# A nanobody on the helical face of a SOCS box domain-containing protein

The nanobody covers a largely helical surface of its target, a SOCS box domain-containing protein, where glutamates and glutamines lie beside a patch of aromatic side chains and alanines. All structures and outcomes described here are computed, not measured.

Target sequence: MAQDWDWGHQKYQQVLRTCAQVPTVIEVLFNSYARLQVSEAWQEVIPEEIYQMHEPFYSSFFALAHTPRCLQHLCRCTIRKLLGQKCFHLVPQLPLPETLQNYLLLEPEGVLH

Starting nanobody: DVQLVESGGGLVHPGGSLRLSCAASGRNLKYYSRGWFRQAPGKDREFVAAITGFYDTTYYADSVQGRFTISRDNDKNSVYLQMNSLKPEDTAVYYCAARFGSRDYYLPERYKYWGRGTQVTVSS

Predicted complex (target, then binder):
């Protein structure tokens, strides 16, 4: 289900090229992976107008070129990997607050951390 | 929208130094590439130096390599050109420019935003 994007840079470029106007799609996909090395070349596929329209999101996305993902995100990825394909059915059954359940299910926040 | 303003030009003797500044307003250019171009009378605009938005990779025209240094200060939304060991052939109007992206950083047509220019004159 989730894939390792570390060697699939061409797939990242294709998603950005296709979905740049819809940052929530990009956010969910990129939050499916624990590590992501942002490529300078990816900037070439995002139109400047689209970048400007969604600047808070894309600024957080590009900042990942210089910063590691936060610990909370790394923990989310580990939990989701342990739950596997049934994550959507199992997370609501965990004894956790709804906000943490939604976080584990990749609810969009508008920025990447 | 985005405006670029150069400063620091002037008259200097051969061998002297100048520092050009280019302040941007209207939008933060942190992830933009910034460049310097120059145009002498009767000549085409030519590439001088560029610094990329992501990794601050710097590039220089052969004619200025080792004498000029480009740098940026994202907190001030500014880019600088330190010009040392100036020669009469460096005399030109210097323009700063900015663009989103870094491919073909030496081509003026890739840059969307331009300053009005500042005159640099190297003369005895």
């Amino acid at each position: 289900m989730a894939q390792d994007w570390d060697w699939g840079h061409q797939k990242y470029q294709q998603v950005l090229r296709t979905c740049a106007q819809v940052p929530t799609v990009i956010e969910v996909l990129f939050n499916s992976y624990a590590r992501l090395q942002v490529s300078e070349a990816w900037q070439e596929v995002i139109p400047e107008e689209i970048y400007q329209m969604h600047e808070p999101f894309y600024s957080s996305f590009f900042a990942l070129a210089h910063t590691p993902r936060c610990l909370q995100h790394l923990c989310r990825c580990t939990i989701r990997k342990l739950l596997g394909q049934k994550c959507f059915h199992l997370v609501p059954q965990l004894p956790l607050p709804e906000t943490l359940q939604n976080y584990l299910l990749l609810e969009p926040e508008g920025v990447l951390h | 929208d985005v405006q670029l303003v150069e400063s620091g030009g002037g008259l200097v003797h051969p061998g002297g130094s100048l520092r050009l500044s280019c302040a941007a307003s209207g939008r933060n250019l942190k992830y933009y590439s910034r460049g310097w171009f120059r145009q002498a009378p009767g000549k085409d605009r030519e590439f001088v130096a560029a610094i990329t938005g992501f990794y601050d990779t710097t590039y220089y025209a052969d004619s200025v390599q080792g004498r000029f240094t480009i740098s940026r200060d994202n907190d001030k939304n500014s880019v600088y050109l330190q010009m040392n060991s100036l020669k009469p052939e460096d005399t030109a109007v210097y323009y700063c420019a900015a663009r989103f992206g870094s491919r073909d950083y030496y081509l003026p047509e890739r840059y969307k935003y331009w300053g009005r220019g500042t005159q640099v004159t190297v003369s005895s």

Numbering runs sequentially along each chain, not by an antibody scheme. Each candidate carries mutations in the template, meaning the best nanobody so far.

## CDR1 and CDR3 at the acidic surface

The first candidate, p.Arg27Leu with p.Tyr32Leu in CDR1, comes out far behind in the prediction. In the template, Arg27 forms a salt bridge with target Glu55, and Tyr32 hydrogen-bonds to target Glu48 and Gln52. Leucine side chains can do neither, which may explain why no reliable binding arrangement emerges.

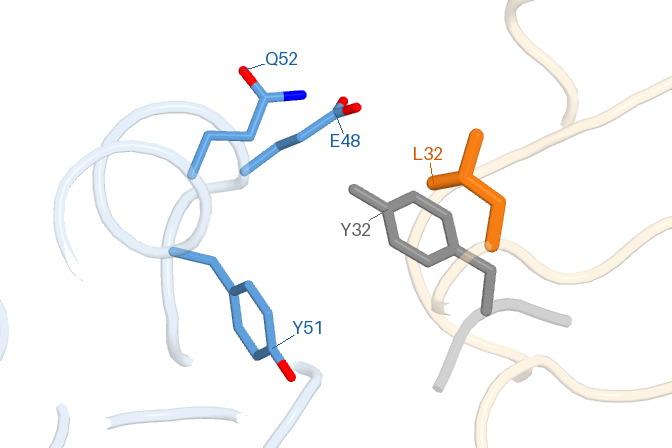
The p.Tyr32Leu site, with the old side chain gray, the new one orange and target Glu48, Tyr51 and Gln52 blue. Each close-up shows one of several predicted models, with close polar atoms joined by dashes; a bond that most other predictions lack is treated as absent in the text.

In CDR3, p.Arg103Lys with p.Arg110Met finishes about level, so the template stays. Lys103 keeps the arginine's packing and backbone hydrogen bond to target Glu44, whereas Met110 gives up a salt bridge to that residue. This bridge appears dispensable.

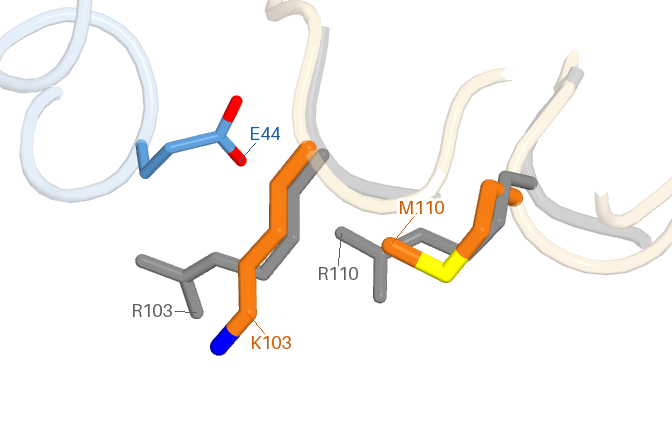
Mutations p.Arg103Lys and p.Arg110Met beside target Glu44.

## CDR1 and CDR3 around target Gln43 and Phe62

Combining p.Arg27Ser and p.Tyr31Leu puts the candidate behind. Ser27 loses the bridge to target Glu55. Leu31 still rests against target Ser59 and Phe62 and adds Tyr51, but the hydrogen bonds to Gln43 and Ala63 disappear. Binder Phe100 also parts from target Phe62, so the cost may be spread over several contacts.

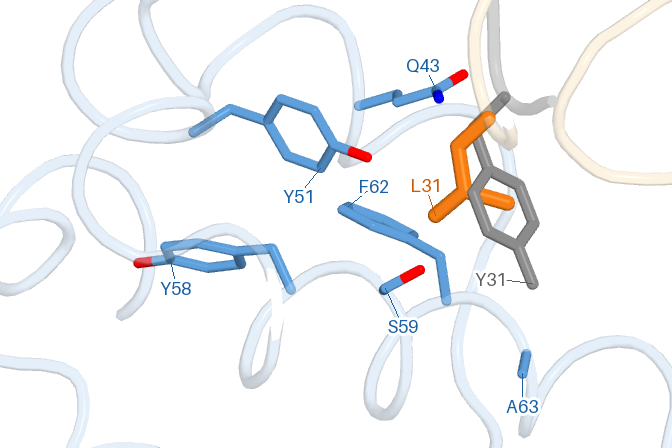
The p.Tyr31Leu site among target Gln43, Tyr51, Ser59, Phe62 and Ala63.

With p.Tyr31Arg and p.Phe100His, the prediction falls far behind, and the nanobody cannot be placed with confidence. Both original rings touch target Phe62, and Phe100 of CDR3 also lies against target Gln43, Ile46, Glu48 and Tyr51. More polar side chains probably suit this partly hydrophobic patch poorly.

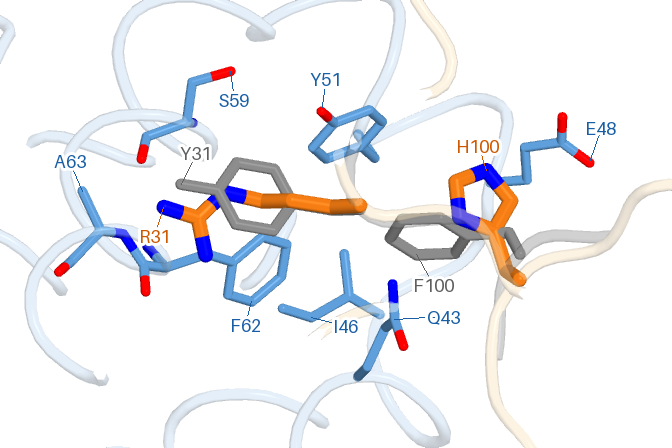
Mutations p.Tyr31Arg and p.Phe100His laid onto the template's pose, near target Tyr51 and Phe62.

The CDR3 pair p.Gly101Val and p.Ser102Lys comes out ahead and becomes the template. Valine packs against target Gln43 and Glu44, which glycine only grazes, and lysine replaces serine's hydrogen bond to target Glu40 with a salt bridge. Nearby, binder Phe100 gains a backbone hydrogen bond to target Gln43, and binder Arg103 gains a bridge to Glu44 as Arg99 loses one. Fuller packing, complementary charge or both could account for the gain.

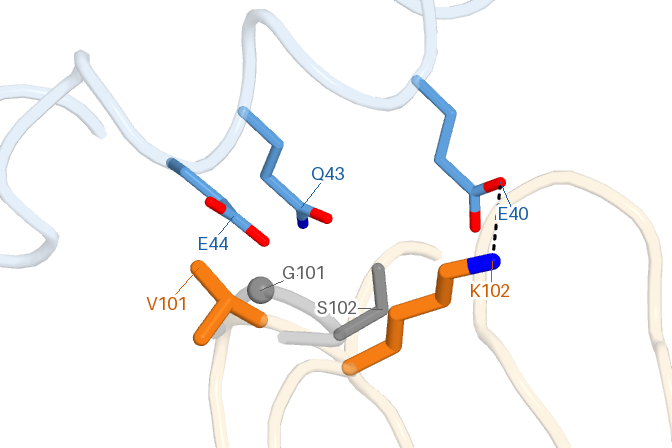
Mutations p.Gly101Val and p.Ser102Lys with target Glu40, Gln43 and Glu44.

A candidate bearing p.Tyr31Asp and p.Phe100Leu lands far behind the new template, with no dependable model of the complex. Both rings that meet target Phe62 from these positions are gone, and aspartate brings negative charge toward an already acidic face.

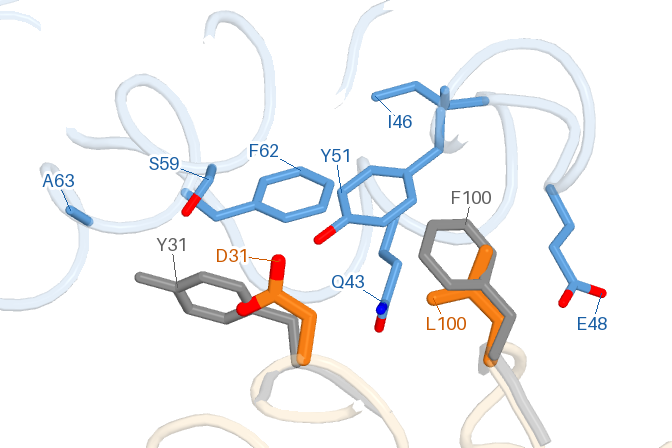
Mutations p.Tyr31Asp and p.Phe100Leu overlaid on the template's pose, by target Gln43, Tyr51 and Phe62.

## Contacts along the glutamates

Together, p.Asn28Asp and p.Arg103Lys leave the prediction essentially unchanged and are not kept. Binder position 28, in CDR1, only brushes target Glu55 with either side chain. Lys103 loses the arginine's packing and salt bridge at target Glu44, again suggesting that an individual bridge there matters little.

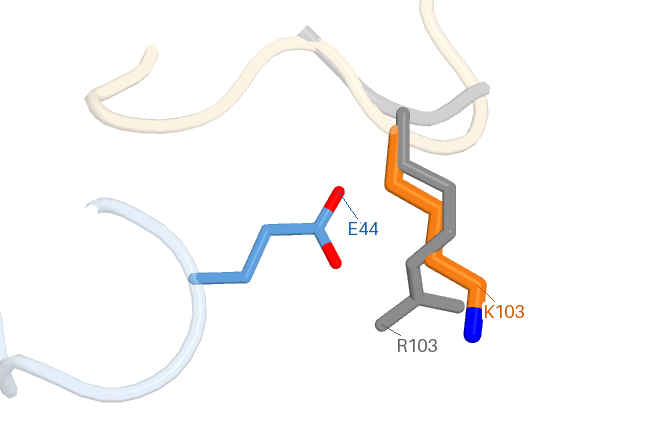
The p.Arg103Lys site next to target Glu44.

Mutations p.Thr52Leu in CDR2 and p.Tyr113Leu in CDR3 send the candidate far behind, its placement uncertain. Thr52 hardly reaches target Glu40, while Tyr113 hydrogen-bonds to target Glu48 and Gln52. Losing those bonds is a plausible cause, although crowding by the larger Leu52 cannot be excluded.

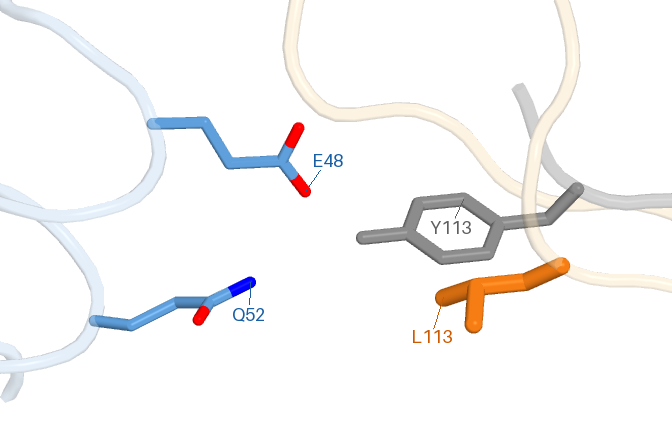
The p.Tyr113Leu site with target Glu48 and Gln52.

The pairing of p.Thr52Glu with p.Phe100Pro also trails by a wide margin and yields no trustworthy complex. Proline removes the ring lying against target Tyr51 and Phe62 and constrains a backbone that hydrogen-bonds to target Gln43. The new glutamate may also repel target Glu40.

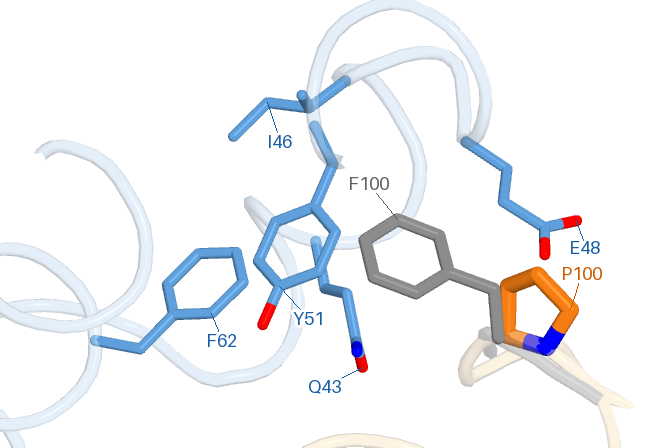
Mutation p.Phe100Pro laid onto the template's pose, among target Gln43, Glu48, Tyr51 and Phe62.

## CDR2 and CDR3 beside the target's loops

Introducing p.Phe54Trp in CDR2 and p.Val101Tyr in CDR3 moves the prediction ahead, and both mutations enter the template. Like phenylalanine, Trp54 contacts target Glu40, Phe62, Ala65 and His66, but it also reaches Val38 and Ser39 and adds hydrogen bonds to Glu40 and Gln43. Tyr101 retains valine's packing against target Glu44 and bonds to the backbone of Ile46 and Glu48. Large rings bearing polar groups seem to suit these sites, though neither can be credited alone and binder Tyr31 loses its bond to target Ala63.

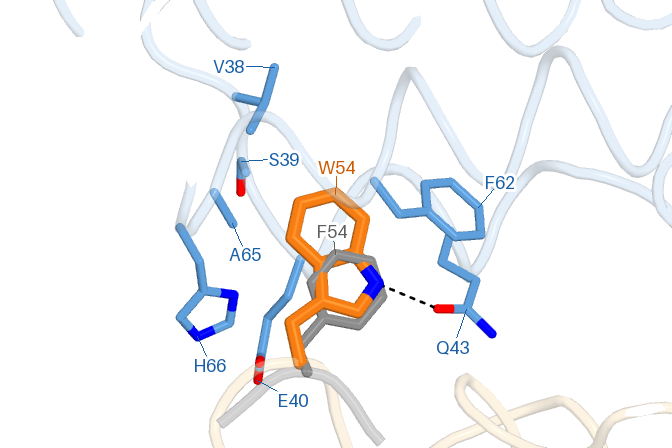
The p.Phe54Trp site with target Val38, Ser39, Glu40, Gln43, Phe62, Ala65 and His66.

Against this template, p.Phe100Asn with p.Tyr101Trp comes out far behind. No convincing arrangement is found, so only the former contacts offer clues. Asparagine is probably too small and polar to cover target Tyr51 and Phe62, and tryptophan may not reproduce tyrosine's bonds to the target backbone.

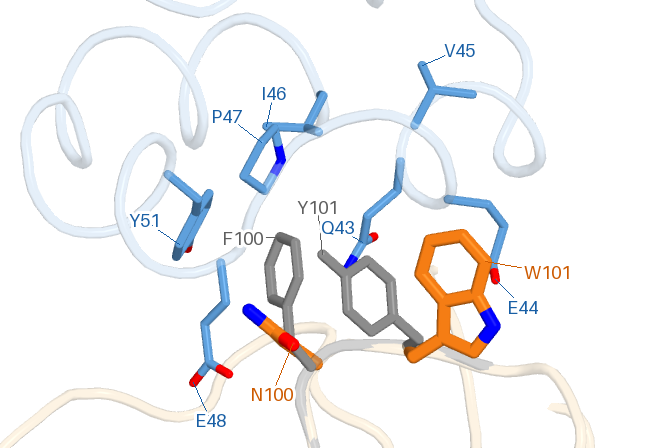
Mutations p.Phe100Asn and p.Tyr101Trp superimposed on the template's pose, along target Gln43 to Glu48 and Tyr51.

## CDR1 and its neighbours across the helices

The CDR1 combination p.Asn28Lys and p.Tyr31Met drops far behind. Lys28 finds no stable partner where asparagine skims target Glu55. Met31 keeps the backbone bond to target Gln43 and contact with Phe62, but loses Ser59. Binder Arg27 switches from target Glu55 to Glu48, and binder Trp54 leaves target Val38 and Ser39 for Ala63 and His66, suggesting a less favorable seating overall.

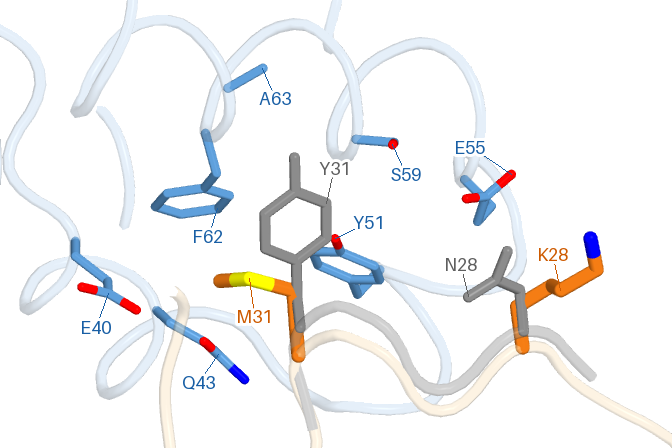
Mutations p.Asn28Lys and p.Tyr31Met with target Gln43, Glu55, Ser59 and Phe62.

For p.Arg27Gln with p.Gly53Lys, the prediction is far behind and the binding geometry unresolved. Neutral glutamine cannot maintain the salt bridge to target Glu55. In CDR2, Gly53 scarcely meets target Glu40, and a lysine there, despite its complementary charge, may crowd or distort the loop.

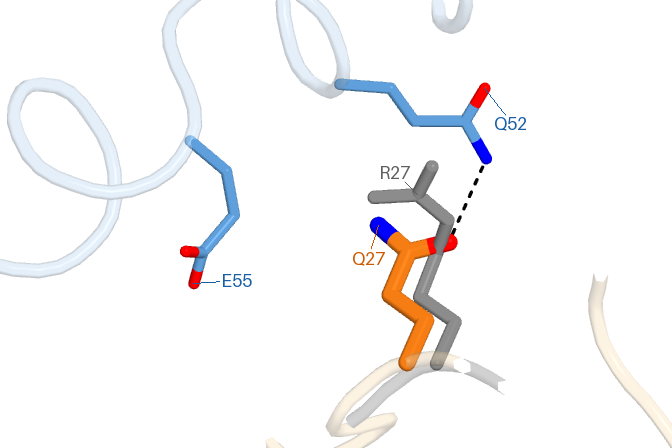
The p.Arg27Gln site facing target Gln52 and Glu55.

The candidate with p.Tyr31Val and p.Arg103Gln finishes a long way behind. Val31 touches target Tyr51 instead of Ser59 and Phe62, while Gln103 holds target Glu44 by a backbone hydrogen bond alone. Binder Arg27 and Trp54 shift much as they do with Met31. Since losing the Arg103 bridge is tolerated in an earlier candidate, the missing tyrosine is the likelier cause.

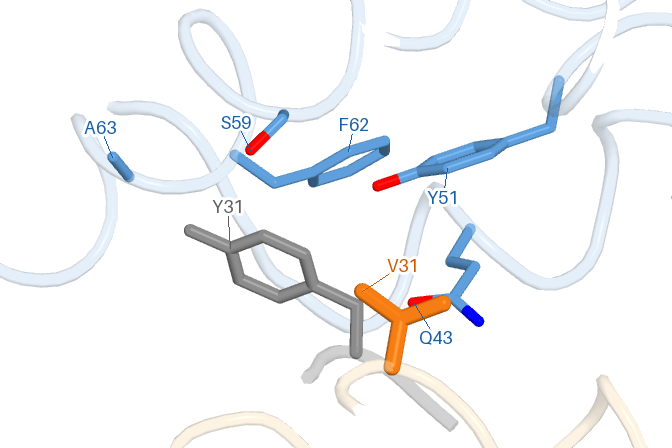
The p.Tyr31Val site near target Gln43, Tyr51, Ser59 and Phe62.

Making p.Tyr32Arg and p.Tyr55Lys leaves the candidate far behind, without a credible docked position. In the template, Tyr32 bonds to target Glu48 and Gln52, and Tyr55 of CDR2 lies against target Glu40, Ala65 and His66. Positive charge apparently cannot replace this pair of rings, even beside glutamates.

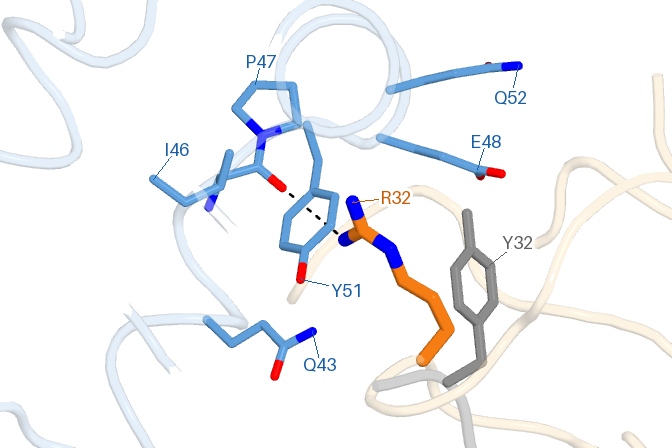
The p.Tyr32Arg site by target Glu48, Tyr51 and Gln52.

The adjacent mutations p.Tyr31Asn and p.Tyr32Trp come out far behind in the prediction, and no reliable complex results. Asparagine lacks the ring that covers target Ser59 and Phe62. Tryptophan is aromatic, but its bulk and missing hydroxyl may prevent the bonds to target Glu48 and Gln52.

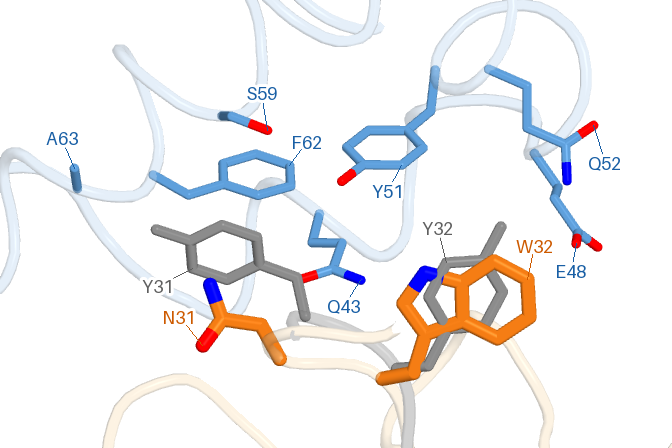
Mutations p.Tyr31Asn and p.Tyr32Trp laid onto the template's pose, with target Glu48, Gln52, Ser59 and Phe62.

## The interface as a whole

The best design carries p.Phe54Trp, p.Gly101Tyr (by way of valine) and p.Ser102Lys. It comes out ahead of the starting nanobody in the prediction, with a confidently modelled interface.

Final nanobody: DVQLVESGGGLVHPGGSLRLSCAASGRNLKYYSRGWFRQAPGKDREFVAAITGWYDTTYYADSVQGRFTISRDNDKNSVYLQMNSLKPEDTAVYYCAARFYKRDYYLPERYKYWGRGTQVTVSS

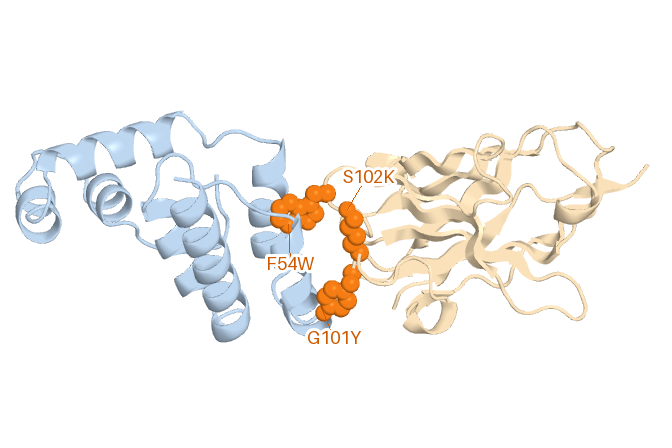
The final complex, with the target pale blue, the binder pale orange and side chains that differ from the start as orange spheres.

The predictions favor an aromatic core, with binder Tyr31 and Phe100 over the target patch formed by Tyr51, Ser59 and Phe62. Around it they favor rings that also hydrogen-bond: binder Trp54 and Tyr101 beside the target's loops, and Tyr32 and Tyr113 at target Glu48 and Gln52. Binder Tyr55 extends the packing to target Ala65 and His66.

Positive charge appears useful where it has a well-placed partner, as binder Arg27 has in target Glu55 and binder Lys102 in target Glu40, while individual bridges to target Glu44 look optional. The predictions discourage trading the interface rings for smaller, aliphatic or charged side chains and, less certainly, enlarging binder Thr52 or Gly53. Because every candidate carries paired mutations, each of these single-position preferences remains an inference.